The target was an HTH araC/xylS-type domain-containing protein from Streptomyces: MTEHPQPASRSRQGVIEAIRWTEDHLDQKFNVEDLAIRAHVSRKTFQRHFHAVTGSAPLEWLIARRIDLAKHLLETTNLPIRAVARRSGFHGESLFRYHWRRLMGGTPSAWRTHRSKDQQSA

The starting binder was a nanobody, numbered sequentially along its chain: QVQLVESGGGSVQAGGSLRLSCAASGRTFSLAFMAWFRQAPGKERENVAVIILSDGSTYYAESVKGRFTISRDNAKNTVYLQMNSLKPEDTAVYYCAATTLKPINTEGPEYYLYWGQGTQVTVSS

A model of the two together, with the target as the first chain:
């Protein structure tokens, strides 16, 4: 296997900077196309470099990051589930609950209750 | 939205020890890896040690294995680099780095999203 071409390193750097931007703006509305534009590459090139860095597809990665933010909000606030969904970047409670069940199992409310019990009994 | 601040650098004679600290602040809850890198004059920045925050697994460059130890204090989001049996070739600016990514290659500096300003370590013979 030969080494990667020189032009790929600039494209990869643009992808990394778009990823850094994403981590600071998870609560905002954007899609993978917007990230590719930020990185100054095509959607296809963005997806290739993103997978090389993370081992994941960009959309699945974004959803996972937003779920991580939601977990943080559930642990550190008493916000109702609708507000947790909104502040973690899901623009509908149903979509949030769908991805939560898929990635975490169960419900956000049950998880919040279980975490409180675990922290108290530890 | 993550800030990293290194401390603990300085000058020491060969054979001595130093302990570097890196305090992470801001939105640290999603950090996956933290690492130390170093850059000697005229050389490329190189990975020294990595800690995976989820399970505490550690990785070291061959040149420091057995002499350096990376560790963490979960309560303060602080990682340390204990550097023992220091050699003049360890002289460099040491950088703390962190990422929310779980890269396949832990050694590449391009995978680390956040960096400190660096702290100088000088080892005299």
């Amino acid at each position: 296997m030969t080494e990667h071409p020189q032009p790929a390193s600039r494209s990869r750097q643009g992808v990394i900077e778009a990823i850094r931007w994403t981590e600071d703006h998870l609560d905002q509305k954007f899609n993978v196309e917007d990230l590719a534009i930020r990185a100054h590459v095509s959607r296809k090139t963005f997806q290739r470099h993103f997978h090389a860095v993370t081992g994941s597809a960009p959309l699945e990665w974004l959803i996972a990051r937003r779920i991580d933010l939601a977990k943080h909000l559930l642990e550190t606030t008493n916000l109702p589930i609708r507000a947790v969904a909104r502040r973690s970047g899901f623009h509908g409670e149903s979509l949030f609950r769908y991805h939560w069940r898929r990635l975490m199992g169960g419900t956000p409310s049950a998880w919040r209750t279980h975490r409180s019990k675990d922290q108290q009994s530890a | 939205q993550v800030q990293l601040v290194e401390s603990g650098g300085g000058s020491v004679q060969a054979g001595g020890s130093l302990r570097l600290s890196c305090a992470a602040s801001g939105r640290t809850f999603s950090l996956a890896f933290m690492a130390w890198f170093r850059q000697a004059p005229g050389k490329e920045r190189e990975n020294v040690a990595v800690i995976i925050l989820s399970d505490g697994s550690t990785y070291y460059a061959e040149s420091v294995k057995g002499r350096f130890t990376i560790s963490r204090d979960n309560a303060k989001n602080t990682v340390y680099l204990q550097m023992n049996s220091l050699k003049p070739e360890d002289t460099a600016v040491y950088y703390c780095a962190a990422t929310t990514l779980k890269p396949i290659n832990t050694e590449g500096p391009e995978y680390y999203l956040y960096w400190g300003q660096g702290t100088q370590v000088t080892v005299s013979s």

All structures and changes in binding were computed, and none was checked by experiment.

The first mutant, with binder lysine 102 to histidine, tyrosine 111 to histidine and leucine 113 to valine, was predicted to be far weaker than the starting template, which was retained. In the template's CDR3 loop, Tyr111 hydrogen-bonded to target Arg12 and lay against target Val53, Leu113 rested on target Ile19, and Lys102 only grazed the surface. Smaller side chains at 111 and 113 may have left hydrophobic surface uncovered, but the mutant could not be placed reliably.

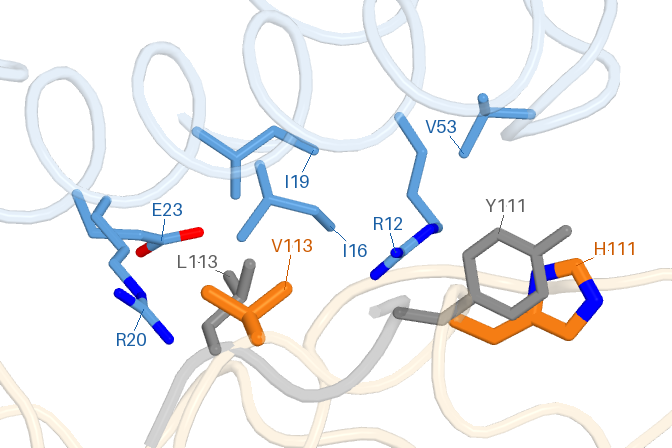
Leucine 113 to valine and tyrosine 111 to histidine near target Arg12, Ile19 and Val53, with old side chains gray, new ones orange and target residues blue. These views use one predicted model apiece and draw its polar contacts as dashes; the text goes by what most predictions agree on, which may be fewer bonds.

The leucine 113 to tryptophan variant was predicted to engage the target more strongly than the template did. Leucine had offered a contact with target Ile19 and a backbone hydrogen bond to Arg20. Tryptophan kept both and spread across target Arg20 and Glu23, suggesting that its broad ring covered this helix better. Binder Leu101 gained contact with target Thr54, and binder Ile104 with Thr54 and Gly55, while binder Gln1 lost a hydrogen bond to target Asp24. This mutant became the template.

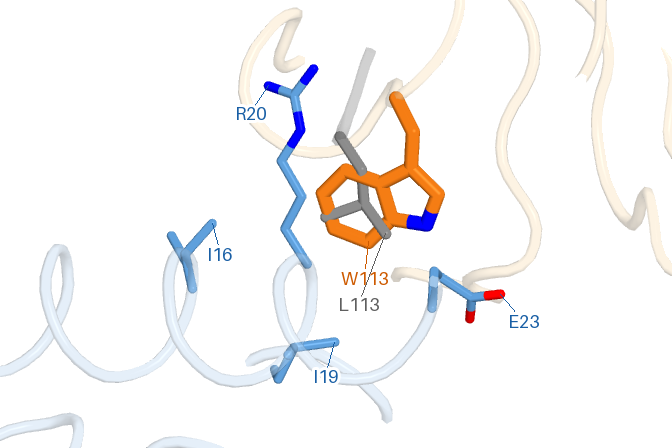
Leucine 113 to tryptophan beside target Ile16, Ile19, Arg20 and Glu23.

Calculations indicated that lysine 102 to asparagine, asparagine 105 to aspartate and threonine 106 to isoleucine together strongly disfavored complex formation. Binder residue 102 still skimmed target Val53 and Thr54, and the other two made no lasting contact before or after. Binder Ile104 lost target Gly55, but the contacts scarcely explained so large an effect.

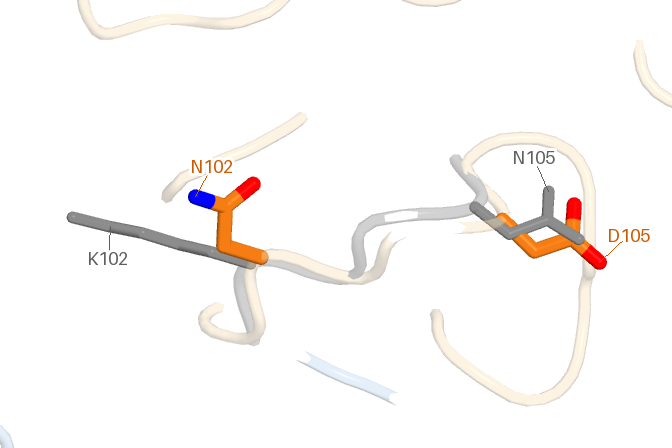
Lysine 102 to asparagine and asparagine 105 to aspartate, with no target residue near enough to draw.

Next came phenylalanine 29 to isoleucine, serine 30 to phenylalanine and leucine 101 to tyrosine. Predicted binding was greatly diminished, and no dependable complex emerged. In CDR1, Phe29 had leaned on target Asp68, Leu69 and His72, and Ser30 had brushed target Arg65. Binder Leu101 had sat against target Ile19 and Thr54. Either losing the ring at 29 or crowding at the other sites could have been responsible.

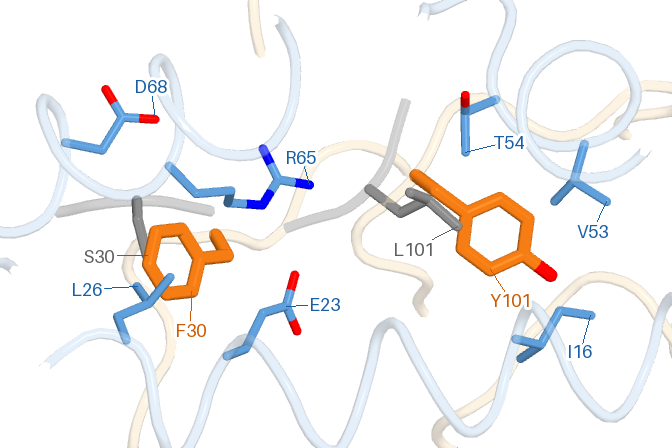
Leucine 101 to tyrosine and serine 30 to phenylalanine near target Glu23, Thr54, Arg65 and Asp68.

Arginine 27 to leucine made computed binding weaker. This CDR1 side chain exchanged a glancing contact with target Leu69 for an equally marginal one with His72. It apparently surrendered its charge without burying much hydrophobic surface in this setting.

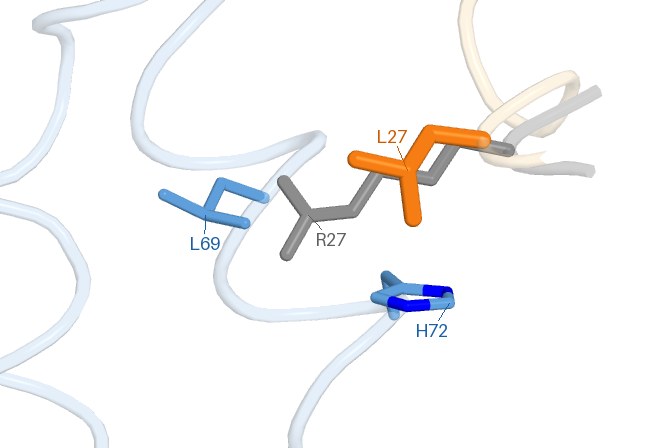
Arginine 27 to leucine beside target Leu69 and His72.

The mutant with arginine 27 to serine, threonine 100 to leucine and lysine 102 to tyrosine was, against the template, far weaker in prediction. No trustworthy arrangement was found for it. Of the replaced residues, only Thr100 in CDR3 had been firmly engaged, hydrogen-bonding to target Glu23. Leucine has no hydroxyl to offer that carboxylate, a plausible cause that this mutant did not isolate.

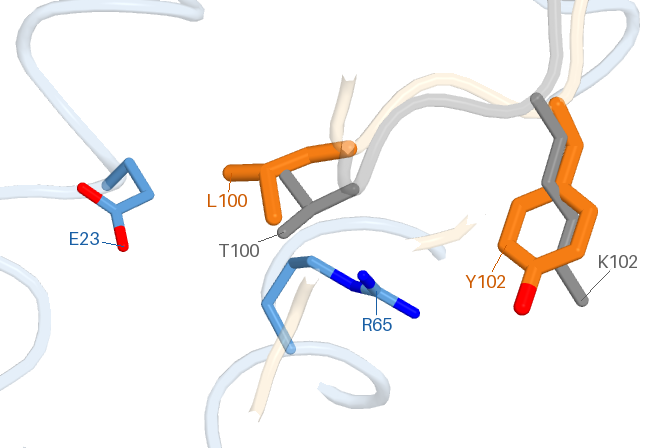
Threonine 100 to leucine and lysine 102 to tyrosine, with target Glu23 and Arg65.

The tyrosine 111 to asparagine variant was modelled as engaging the target far less strongly than the template did. Tyrosine had spanned target Ile16 and Val53 while hydrogen-bonding to Arg12. The short, polar asparagine probably could not fill that role, although the mutant's placement was too uncertain to tell.

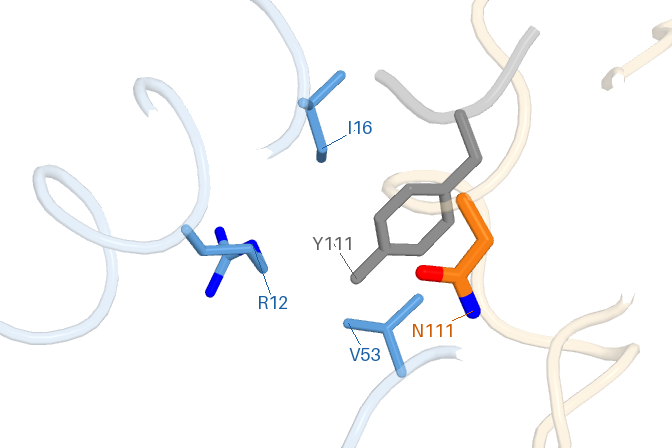
Tyrosine 111 to asparagine near target Arg12, Ile16 and Val53.

By calculation, threonine 100 to glutamine heavily disfavored association. No credible complex remained to inspect. Glutamine can also donate hydrogen bonds, so the site beside target Glu23 seemed to require threonine's compact shape as well as its polarity.

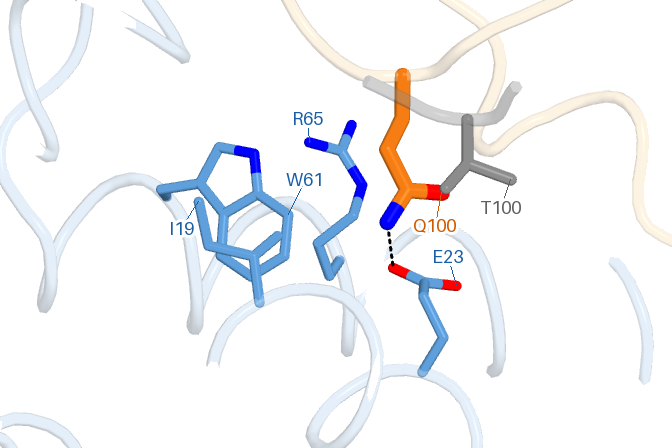
Threonine 100 to glutamine among target Ile19, Glu23, Trp61 and Arg65.

Arginine 27 to threonine, serine 30 to alanine and tyrosine 111 to tryptophan were examined together. Modelled binding was diminished. The CDR1 substitutions involved only marginal contacts. Tryptophan preserved the packing against target Ile16 and Val53 but lost the hydrogen bond to Arg12, and binder Trp113 lost its backbone bond to target Arg20. Another aromatic ring thus appeared to replace tyrosine only in part.

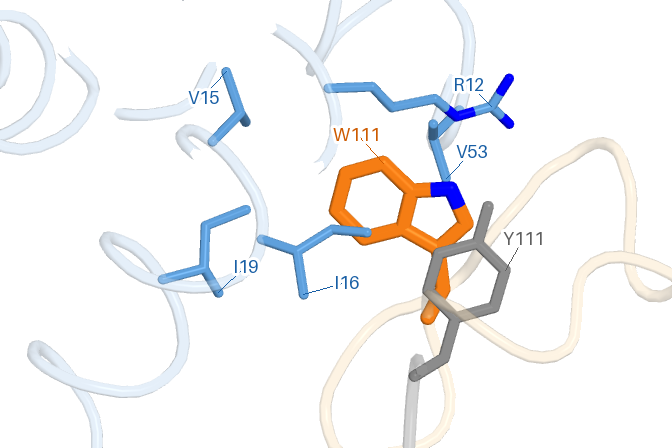
Tyrosine 111 to tryptophan near target Arg12, Ile16 and Val53.

Combining arginine 27 to leucine, serine 30 to glycine and proline 103 to leucine made predicted binding stronger. Binder Leu27 now settled against target Leu69 and His72. Binder Phe29 left Leu69, reached target Lys71 and Glu75, and formed a backbone hydrogen bond to Arg65. The binder's Gly30 and Leu103 stayed peripheral, its Ile104 lost target Gly55, and its Trp113 lost the bond to target Arg20. Because Leu27 alone had been unfavorable, its companions evidently mattered, perhaps because flexible glycine let CDR1 reseat itself. All three substitutions entered the template.

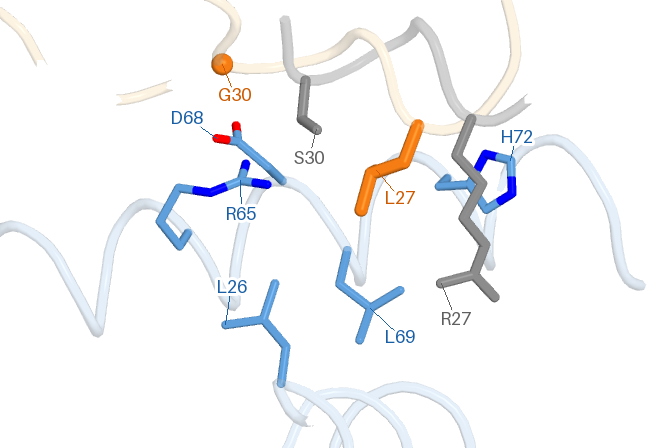
Arginine 27 to leucine and serine 30 to glycine near target Arg65, Asp68, Leu69 and His72.

Compared with this new template, lysine 102 to asparagine plus tryptophan 113 to leucine was predicted to be about equivalent. Residue 102 remained at the margin. Leucine kept target Ile19 and Glu23 and gave up packing with Ile16 and Arg20, but recovered the backbone bond to Arg20. New contacts of binder Glu110 with target Ile16, and binder Tyr111 with target Arg12, may also have compensated. The template was unchanged.

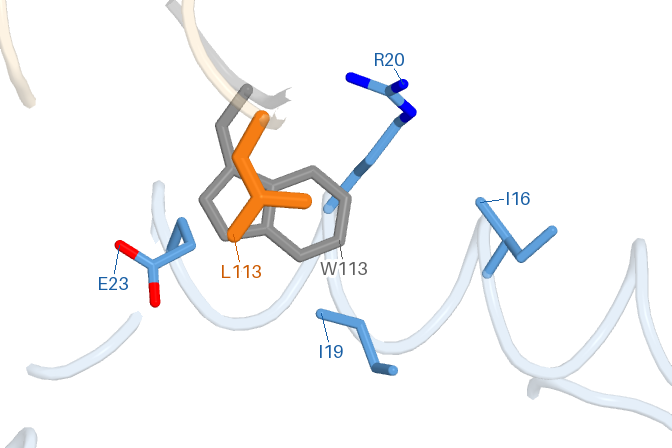
Tryptophan 113 to leucine beside target Ile16, Ile19, Arg20 and Glu23.

The variant carrying isoleucine 104 to proline and tryptophan 113 to leucine was expected to engage the target less strongly than the template did. Binder Ile104 had nestled against target Val53 and Thr54, with a hydrogen bond joining its backbone to that of Val53. Proline, which constrains the backbone and lacks an amide hydrogen, kept none of this. It was the likelier cause, since Leu113 had just been tolerated, although here that leucine also lost target Ile19.

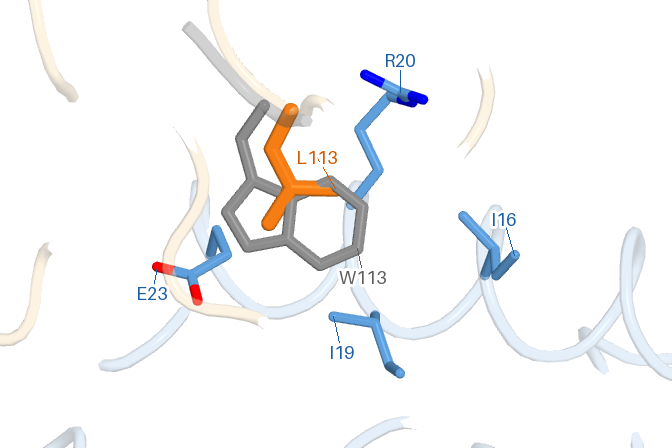
Tryptophan 113 to leucine in this mutant, with target Ile16, Ile19, Arg20 and Glu23.

Calculations indicated that phenylalanine 29 to isoleucine, isoleucine 104 to leucine and tyrosine 111 to isoleucine sharply disfavored complex formation. Binder Ile29 lost the bond to target Arg65 and no longer reached the target's Glu75 or Trp111. Binder residues 104 and 111 both disengaged, and a new salt bridge from binder Glu110 to target Arg12 did not make up the deficit. Hydrophobicity without the matching shape seemed insufficient.

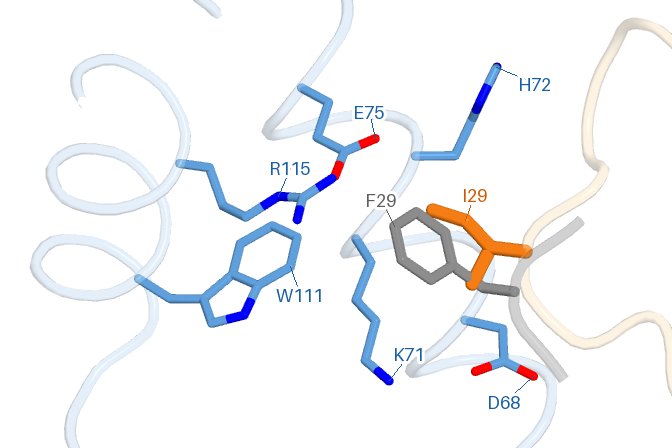
Phenylalanine 29 to isoleucine among target Asp68, Lys71, His72, Glu75 and Trp111.

Threonine 100 to valine was then tested alone. It diminished computed binding. Valine is nearly the same shape but has a methyl in place of the hydroxyl, so it still touched target Glu23 without hydrogen-bonding to it. Contact with target Arg65 also went, and binder Ile104 came away from target Val53 and Thr54, suggesting that the hydroxyl helped position the loop.

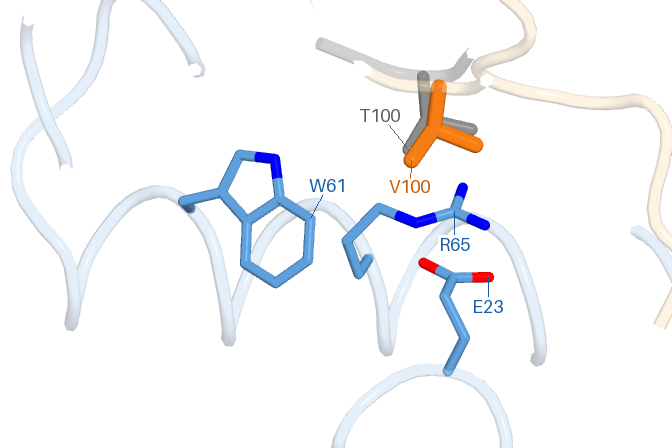
Threonine 100 to valine near target Glu23, Trp61 and Arg65.

Lysine 102 to asparagine with threonine 106 to asparagine made modelled binding stronger. Their contacts did not explain why: binder residue 102 still only grazed target Val53 and Thr54, and 106 had no persistent partner on the target. Both substitutions were carried into the template.

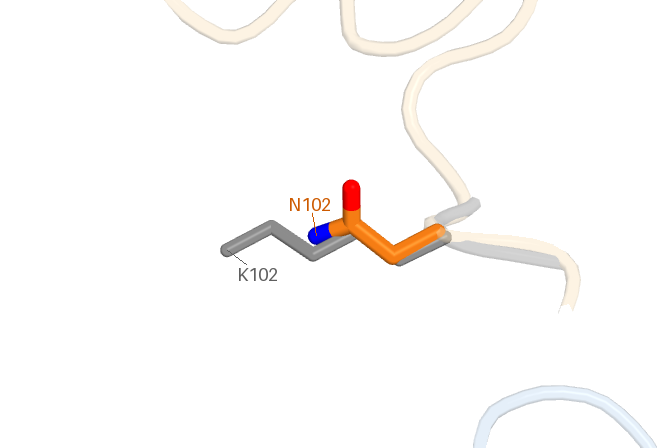
Lysine 102 to asparagine, with no target residue close enough to show.

Phenylalanine 29 to tyrosine with threonine 100 to valine, set against that template, was predicted to be far weaker. Binder Tyr29 added hydrogen bonds to target Glu75 and Arg115, but Val100 again lacked the bond to target Glu23. Binder Ile104 lost its hold on target Val53, and binder Leu101 left target Phe50. The earlier valine mutant implicated position 100, though a cost of burying tyrosine's hydroxyl could not be excluded.

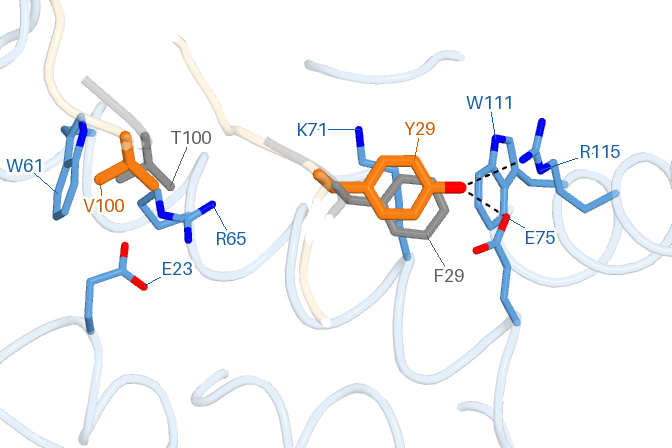
Phenylalanine 29 to tyrosine and threonine 100 to valine near target Glu23, Arg65, Glu75 and Arg115.

The best design, predicted to bind far more strongly than the start and with a confidently modelled interface, carried Leu27, Gly30, Asn102, Leu103, Asn106 and Trp113: QVQLVESGGGSVQAGGSLRLSCAASGLTFGLAFMAWFRQAPGKERENVAVIILSDGSTYYAESVKGRFTISRDNAKNTVYLQMNSLKPEDTAVYYCAATTLNLINNEGPEYYWYWGQGTQVTVSS

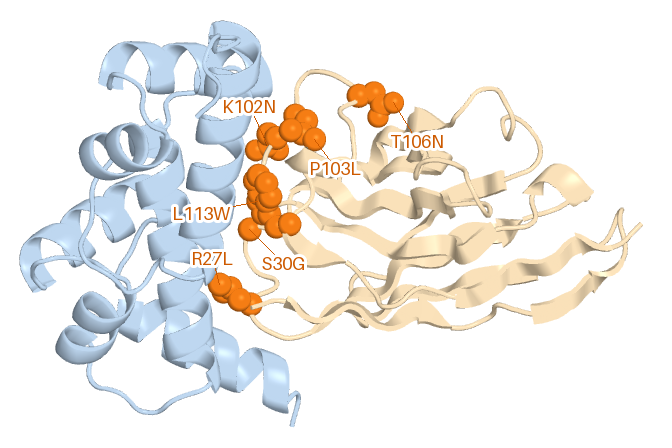
The final complex, with the target pale blue, the binder pale orange and the substituted side chains as orange spheres.

Against this target, the predictions favored closely fitted hydrophobic side chains held in place by hydrogen bonds. In CDR3, that meant threonine at 100 for target Glu23, leucine at 101 against target Ile19, Phe50, Thr54 and Trp61, and isoleucine at 104 with its backbone paired to target Val53. Tyrosine at 111 suited target Arg12, Ile16 and Val53, while tryptophan at 113 covered the target helix from Ile16 to Glu23, though leucine sufficed in one combination. Binder Glu110 and Tyr114 added polar links to target Arg12 and Glu23, respectively, and the paired asparagines at 102 and 106 helped for reasons unknown. In CDR1, the predictions favored phenylalanine at 29 along the target helix from Arg65 to Glu75, and leucine at 27 when accompanied by Gly30 and CDR3's Leu103. They argued against removing the hydroxyl or lengthening the side chain at 100 and against replacing Tyr111. Less certainly, since these came only in combinations, they also argued against changing Phe29, Leu101 or Ile104.